# Editing a minibinder against a CobQ/CobB/MinD/ParA domain protein

The target is a CobQ/CobB/MinD/ParA nucleotide binding domain protein from Actinomycetes.

Target sequence: MDFEERPKVLVPHTEREHSIHRNLRPHVPKSEDDTPIARDLRKAMELRRKVSDLDVPQLTQNHVVAVANQKGGVGKTTTVANVAVALAQRGVKVLVVDSDPQGNASTALGIEHTVGTPSLYEVMAGKKVLQDVAQPCPDEPSLLVVPATVDLAGIEMELADDEERAYYLQLVLDTYLEDHQGTLVLIDCPPSLGLLTLNAFCAARWVLIPVQAEYYALEGISLLTDTVEKIKAGLNPKLDVLAFLVTMFDRRTNLSSQVESDVRSHYPDQTLETTIPRQVTISEAPSWQKTVVSYDKNSQGSLSYQMAGVELLRKLQEKES

Starting binder: PLSENDPLYKAIFKEIVDSFKEVIKALVEANDKAGEEDKKIIFELYKAAVKAYMKAKNELDAM

This is the structural model for those sequences.
């Protein structure tokens, strides 16, 4: 049960003393607006109001954000896709780069990525320019997507002996962004720390780390932040962690609450206030080639990603000075 | 003679960086129009151009 309403509405102790006597009587239901269904509707309406009242910052600089976690299934691709759609719907120039050969972000955003589709592979290999490969997302045409195909897995072998193998994505993004100022780039990294993730980290200014609320979350975070620090020291001095986003949060379990608390206590200035709930509609939307933001825009999951997106945007705007 | 701190020296290196970007763009266009045998040669030239671009860019960024 969510504690969100407790700080504002307190039940006086005298009402609790009356409940002692009720142990000997049938349960008397509360008012008609205090049922489980009514509470869920009230929470949904409150969240909708918060989202509708969001003031969306304007970006004047380009921002390249790598979305990464080496652990699979933490909501990385879902975060990229839903944040991208949510911000594009609010007038932000957004480019998604799908850098995972599995193409999960391409799928979630409704972009074809079969063999033969021009993709990030052709851009990195110097066969096509980025703007000729980028496609509009069907559900939000202002959102542009560079898709991934299975061919992308071959780039590691093609560049294996190249001294500059870590910098190809940086080159192609820098070239594109010269003519597309004020763009937020979200790179969906594969769940590995290989050459594609290295390219993403060398192209990015910021890393966003989705963190599933589970037992080993902090250990996984520590490994990833150590990797970011190594790349910062050797290959990209500008790289830093922007934020952590707690995902798949289940307030009904003590484990989720403890993991959230542990992440916030270790990274108080970097953990987004918004968490993403565990919801089946979030995990099902990609099978329909949609985001939950497009598929069920007023759901708790959709509204949470919209809140997280604007919160992320505010952190980026603060970095623009 | 120019020193590394001279604004004209920085402007010259910016032009060198821009020139390599134009070479890379031309190689991408050439690859798009080429037959498969020529694509292999163009890819090797593309990698060499990326190397030259990164060298010039790193020198410019150090100024």
């Amino acid at each position: 049960m969510d504690f969100e309403e407790r700080p504002k509405v307190l039940v006086p102790h005298t009402e609790r003393e009356h409940s002692i006597h009720r142990n000997l009587r049938p349960h008397v239901p509360k008012s008609e607006d205090d049922t489980p269904i009514a509470r869920d509707l009230r929470k949904a309406m409150e969240l909708r109001r918060k989202v509708s009242d969001l003031d969306v910052p304007q970006l004047t600089q380009n921002h390249v954000v790598a979305v990464a976690n080496q652990k699979g299934g933490v909501g990385k691709t879902t975060t990229v896709a839903n944040v991208a759609v949510a911000l594009a719907q609010r007038g932000v120039k957004v480019l998604v780069v799908d850098s995972d050969p599995q193409g999960n972000a391409s799928t979630a955003l409704g972009i074809e990525h079969t063999v033969g589709t021009p993709s990030l592979y052709e851009v990195m290999a110097g066969k096509k320019v980025l703007q000729d490969v980028a496609q509009p997302c069907p559900d939000e045409p202002s959102l542009l997507v560079v898709p991934a195909t299975v061919d992308l897995a071959g780039i590691e072998m093609e560049l294996a002996d190249d001294e500059e193998r870590a910098y190809y994505l940086q080159l192609v993004l820098d070239t594109y962004l010269e003519d597309h100022q004020g763009t937020l780039v979200l790179i969906d990294c594969p769940p590995s720390l290989g050459l594609l993730t290295l390219n993403a980290f060398c192209a990015a200014r910021w890393v966003l780390i989705p963190v599933q609320a589970e037992y080993y979350a902090l250990e996984g975070i520590s490994l990833l932040t150590d990797t970011v620090e190594k790349i910062k020291a050797g290959l990209n001095p500008k790289l830093d962690v922007l934020a952590f986003l707690v995902t798949m949060f289940d307030r009904r379990t003590n484990l989720s609450s403890q993991v959230e608390s542990d992440v916030r206590s270790h990274y108080p200035d970097q953990t987004l206030e918004t968490t993403i709930p565990r919801q089946v509609t979030i995990s099902e939307a990609p099978s329909w080639q949609k985001t939950v933001v497009s598929y069920d825009k007023n759901s708790q999951g959709s509204l949470s990603y919209q809140m997280a997106g604007v919160e992320l945007l505010r952190k980026l705007q603060e970095k623009e000075s | 003679p120019l020193s590394e701190n001279d604004p004209l020296y920085k402007a010259i290196f910016k032009e060198i960086v821009d020139s390599f970007k134009e070479v890379i763009k031309a190689l991408v266009e050439a690859n798009d129009k080429a037959g498969e045998e020529d694509k292999k040669i163009i890819f090797e030239l593309y990698k060499a151009a990326v190397k030259a671009y990164m060298k010039a860019k790193n020198e410019l960024d150090a100024m």

All structures and binding effects described here come from computation, not from measurement.

1. The first edit is K to Y at position 47, in the binder's second helix, where lysine rests against the target's L159. Should the binder carry it, its predicted affinity falls sharply, so K47 stays. The variant cannot be placed reliably on the target. A rigid ring may suit this acidic neighbourhood less well than a flexible, positive lysine.

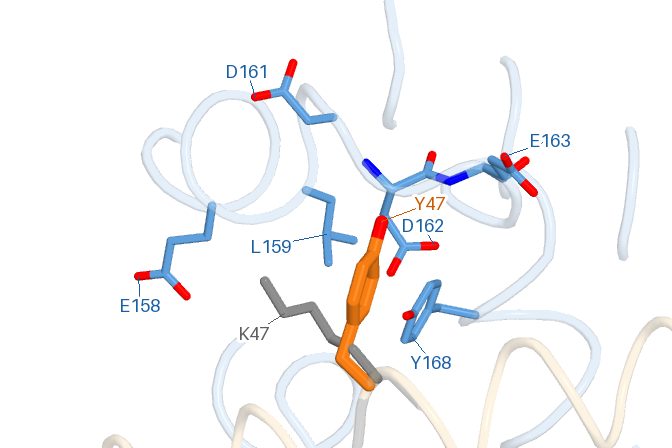
K (gray) to Y (orange) at position 47, overlaid on the earlier pose, with target residues including L159, D162 and E163 in blue. These views use one predicted model apiece and draw its polar contacts as dashes; the description keeps to bonds found in a majority of the models.

2. Next is V to L at position 50, where the second helix meets the target's Y168 and L171. This variant is predicted to engage the target far less strongly than the running best and is dropped. No dependable bound arrangement emerges. Both side chains are hydrophobic, so leucine's extra size or different branching is the likely problem.

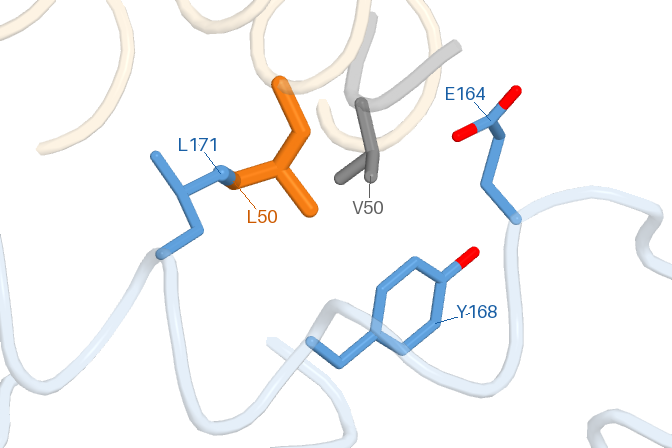
V to L at position 50, with the target's E164, Y168 and L171.

3. In the first helix, I to Q at position 24 replaces a side chain lying against the target's L171. With it introduced, modelled affinity rises, and this becomes the running best. Q24 only grazes the target's V172 and T175, but binder F20 now meets target L171, and binder K21 gains contact with target T175 and a salt bridge to D179. Some contacts with the target's G126 to K128 loop disappear. The benefit probably comes from this shift in the helix's grip.

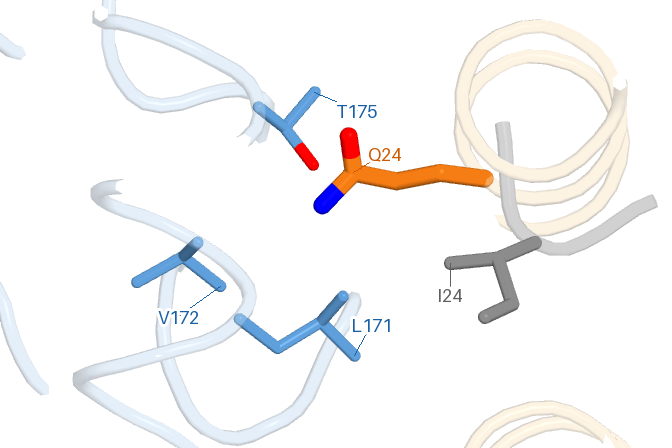
I to Q at position 24, with the target's L171, V172 and T175.

4. V to K at position 50 changes the valine beside the target's Y168 and L171. In this variant, predicted recognition of the target is much poorer, and valine stays. There is no trustworthy pose to inspect. Like leucine, lysine may be too large, and it also brings a charge to a hydrophobic patch.

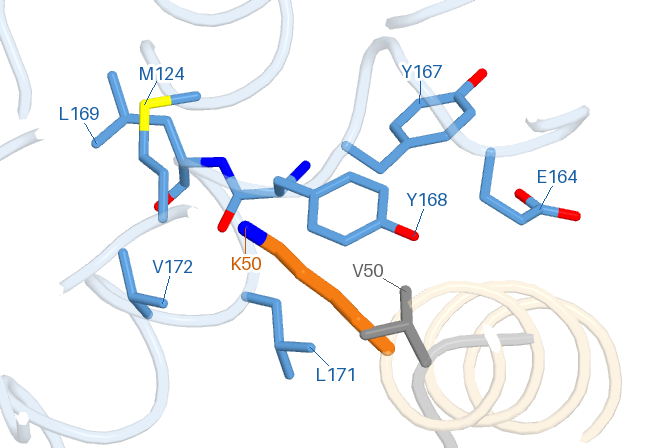
V to K at position 50, overlaid on the earlier pose, with target residues including Y168 and L171.

5. M to N at position 54 alters a second-helix residue that leans on the target's E164 and Y167. The edit greatly weakens computed binding and is discarded. The variant's placement is uncertain, but short, polar asparagine plausibly cannot cover the surface that methionine does.

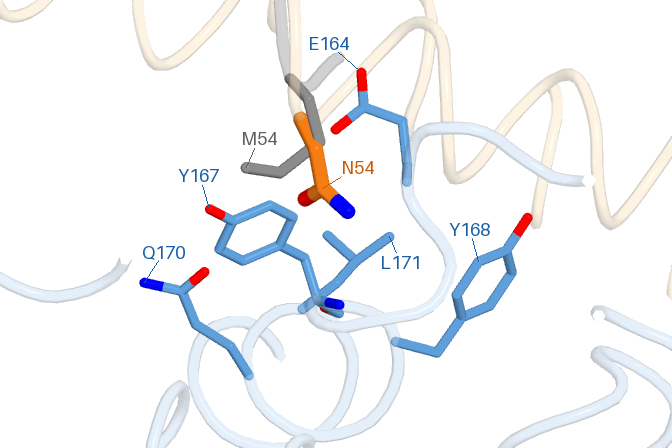
M to N at position 54, overlaid on the earlier pose, with target residues including E164 and Y167.

6. Q to S at position 24 shortens the side chain that brushes the target's V172 and T175. Binding is expected to decrease relative to the running best, so Q24 remains. Serine skims the target's L171 and T175. Binder F20 loses target L171, binder K21 switches its salt bridge from target D179 to D174, and binder D18 approaches the target's similarly charged E178. Polarity alone seems insufficient here, and glutamine's length may help position the helix.

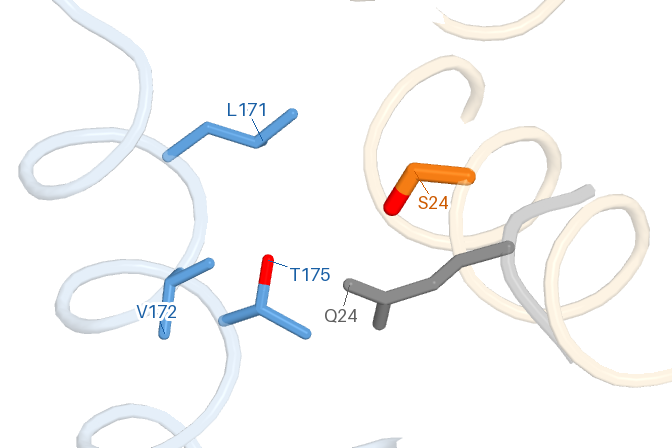
Q to S at position 24, with the target's L171, V172 and T175.

7. Y to I at position 46 replaces a second-helix tyrosine that lies against the target's M124, A125, G126 and Y168 and hydrogen bonds to the M124 backbone. Should the binder carry isoleucine, its predicted affinity drops steeply, so the edit is dropped. No convincing complex forms in the model. A branched side chain probably cannot reproduce the ring's broad, flat contact.

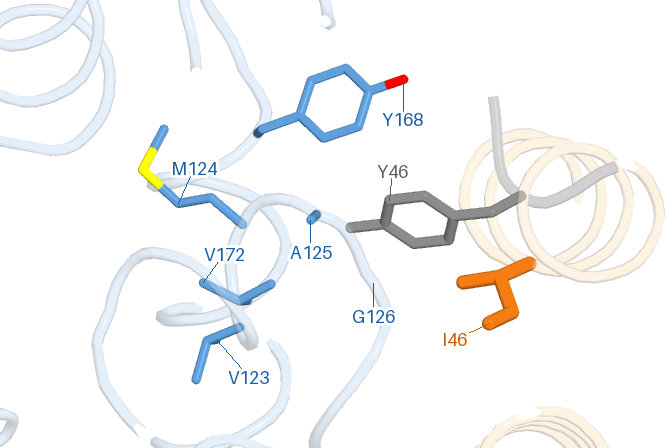
Y to I at position 46, with target residues including M124, A125, G126 and Y168.

8. K to Q at position 51 neutralizes a second-helix residue that forms a salt bridge with the target's E163. The variant is predicted to engage the target about as strongly as the running best, which keeps K51. Glutamine hydrogen bonds to the target's E163 and touches E164, perhaps making up for the lost charge pair.

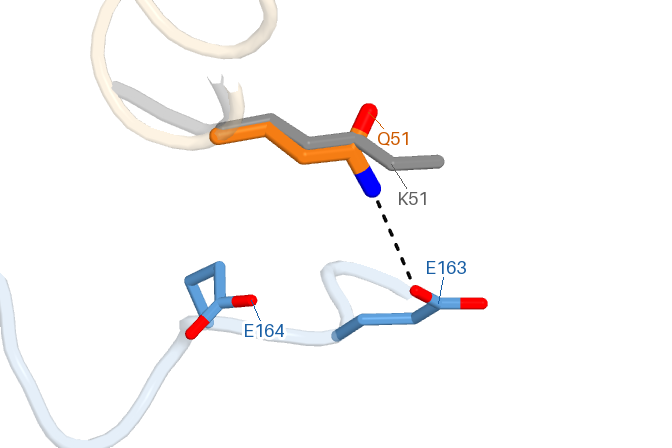
K to Q at position 51, with the target's E163 and E164.

9. Y to D at position 46 exchanges the ring that sits against the target's M124 to G126 stretch and Y168. With aspartate introduced, computed affinity falls a long way, and the running best is unchanged. The binder's position is unresolved. Losing the ring probably hurts, as with isoleucine, and a negative charge may be costly to bury.

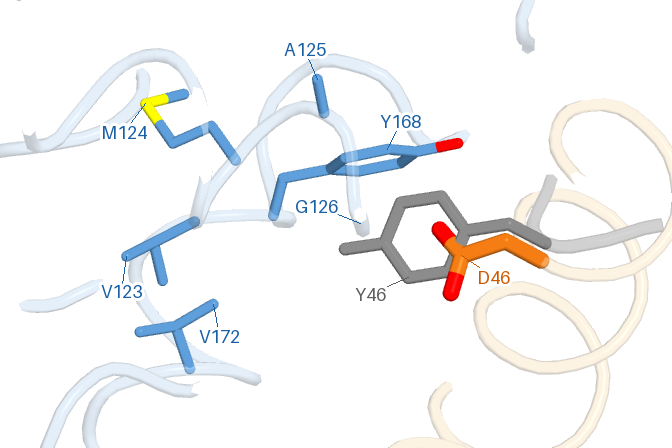
Y to D at position 46, with target residues including M124, G126 and Y168.

10. Y to F at position 46 removes only the hydroxyl that bonds to the target's M124 backbone. In this variant, predicted recognition is better, making it the running best. F46 keeps contact with the target's A125, G126 and Y168, and binder D32 regains a salt bridge to target K128. The ring appears to be what matters, while the hydrogen bond may not repay the cost of taking the hydroxyl out of water.

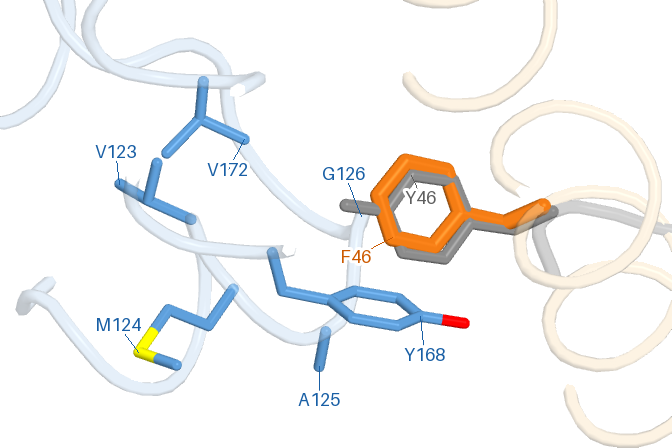
Y to F at position 46, with target residues including M124, A125, G126 and Y168.

11. M to N at position 54 now comes alongside F46, with methionine still touching the target's E164 and Y167. The edit strongly weakens modelled binding, so M54 stays. Asparagine hydrogen bonds to the target's E164 and touches Y167, but binder F20 loses target L171, and binder K21 and D32 lose their salt bridges. The new hydrogen bond apparently cannot replace methionine's long nonpolar side chain.

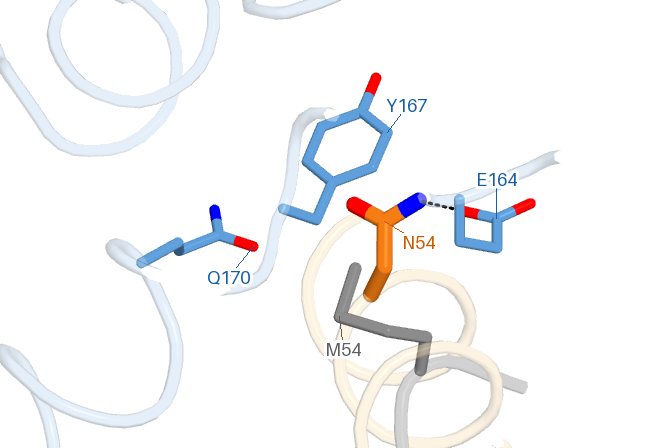
M to N at position 54, with the target's E164, Y167 and Q170.

12. K to E at position 55 reverses a charge on the second helix, at a site with no lasting target contact. Binding is expected to stay roughly level with the running best, and the edit is not kept. Glutamate finds no regular partner either, which probably explains the indifference.

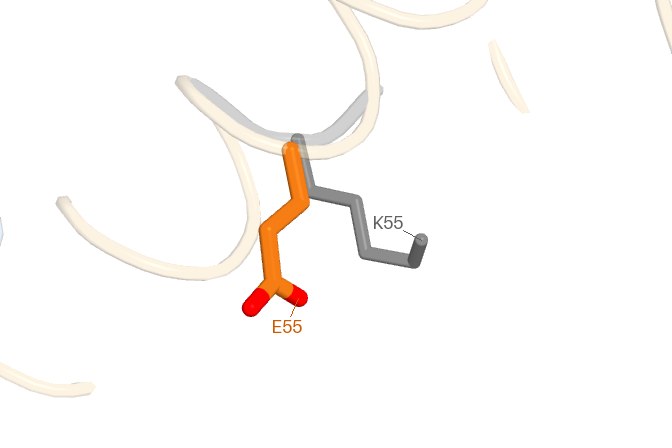
K to E at position 55, with no target residue near enough to show.

13. P to K at position 1 changes the tip of the binder's opening loop, which has no consistent contact with the target. Should the binder carry lysine, its predicted affinity holds about steady, and P1 remains. Lysine also goes unpartnered, suggesting that this position lies outside the interface.

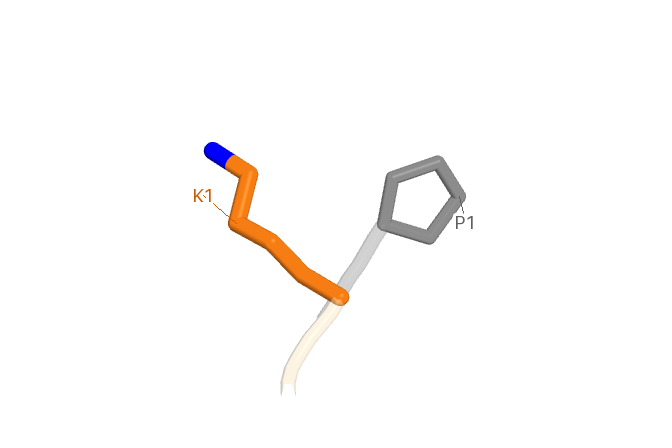
P to K at position 1, with no target residue near enough to show.

14. A to K at position 48 changes a second-helix residue with no lasting target contact. The variant is predicted to engage the target far more strongly than the running best and takes its place. K48 makes no steady contact itself, though binder E4 gains a salt bridge to target K238, and binder F13 meets target D174. These distant contacts do not directly explain the edit's effect. Longer-range attraction to the acidic target surface is one possibility.

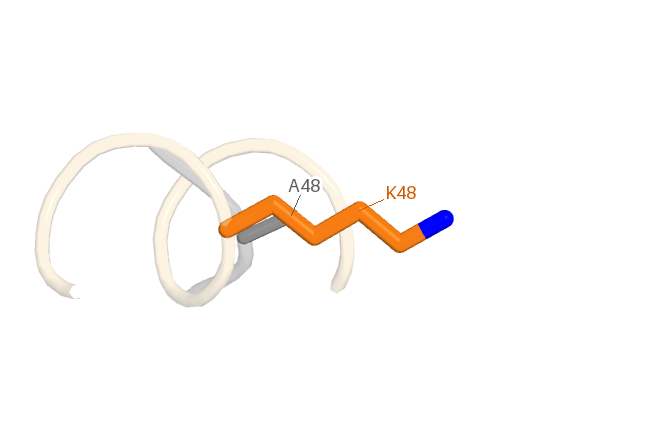
A to K at position 48, with no target residue near enough to show.

The best design overall carries I to Q at position 24, Y to F at position 46 and A to K at position 48. It is predicted to bind far better than the starting binder, with a confidently modelled interface.

Final binder: PLSENDPLYKAIFKEIVDSFKEVQKALVEANDKAGEEDKKIIFELFKKAVKAYMKAKNELDAM

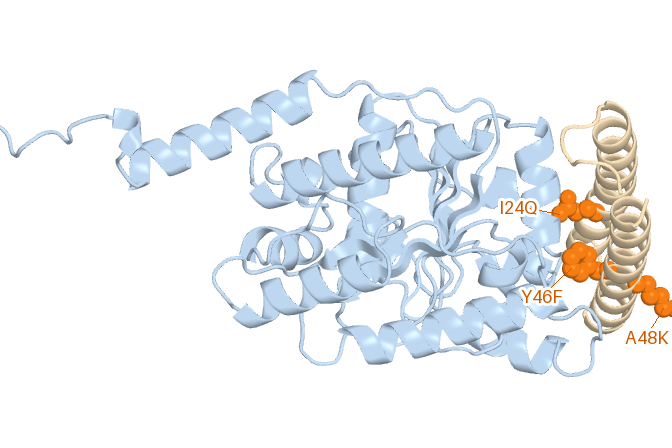
The final complex, with the target pale blue, the binder pale orange and the edited side chains as orange spheres.

The predictions favor a closely fitted hydrophobic core on the binder's second helix: an aromatic ring at 46, preferably phenylalanine, against target A125, G126 and Y168; compact valine at 50 against target Y168 and L171; and methionine at 54 against target E164 and Y167. Around that core they favor lysine at 47 and 48, and accept lysine or glutamine at 51. On the first helix they prefer glutamine at 24 to isoleucine or serine, with binder F20 meeting target L171 and binder K21 pairing with target D179. The edits at 1 and 55 make little predicted difference. The predictions argue against removing the ring at 46, placing tyrosine at 47, enlarging the side chain at 50 or shortening 54 to asparagine.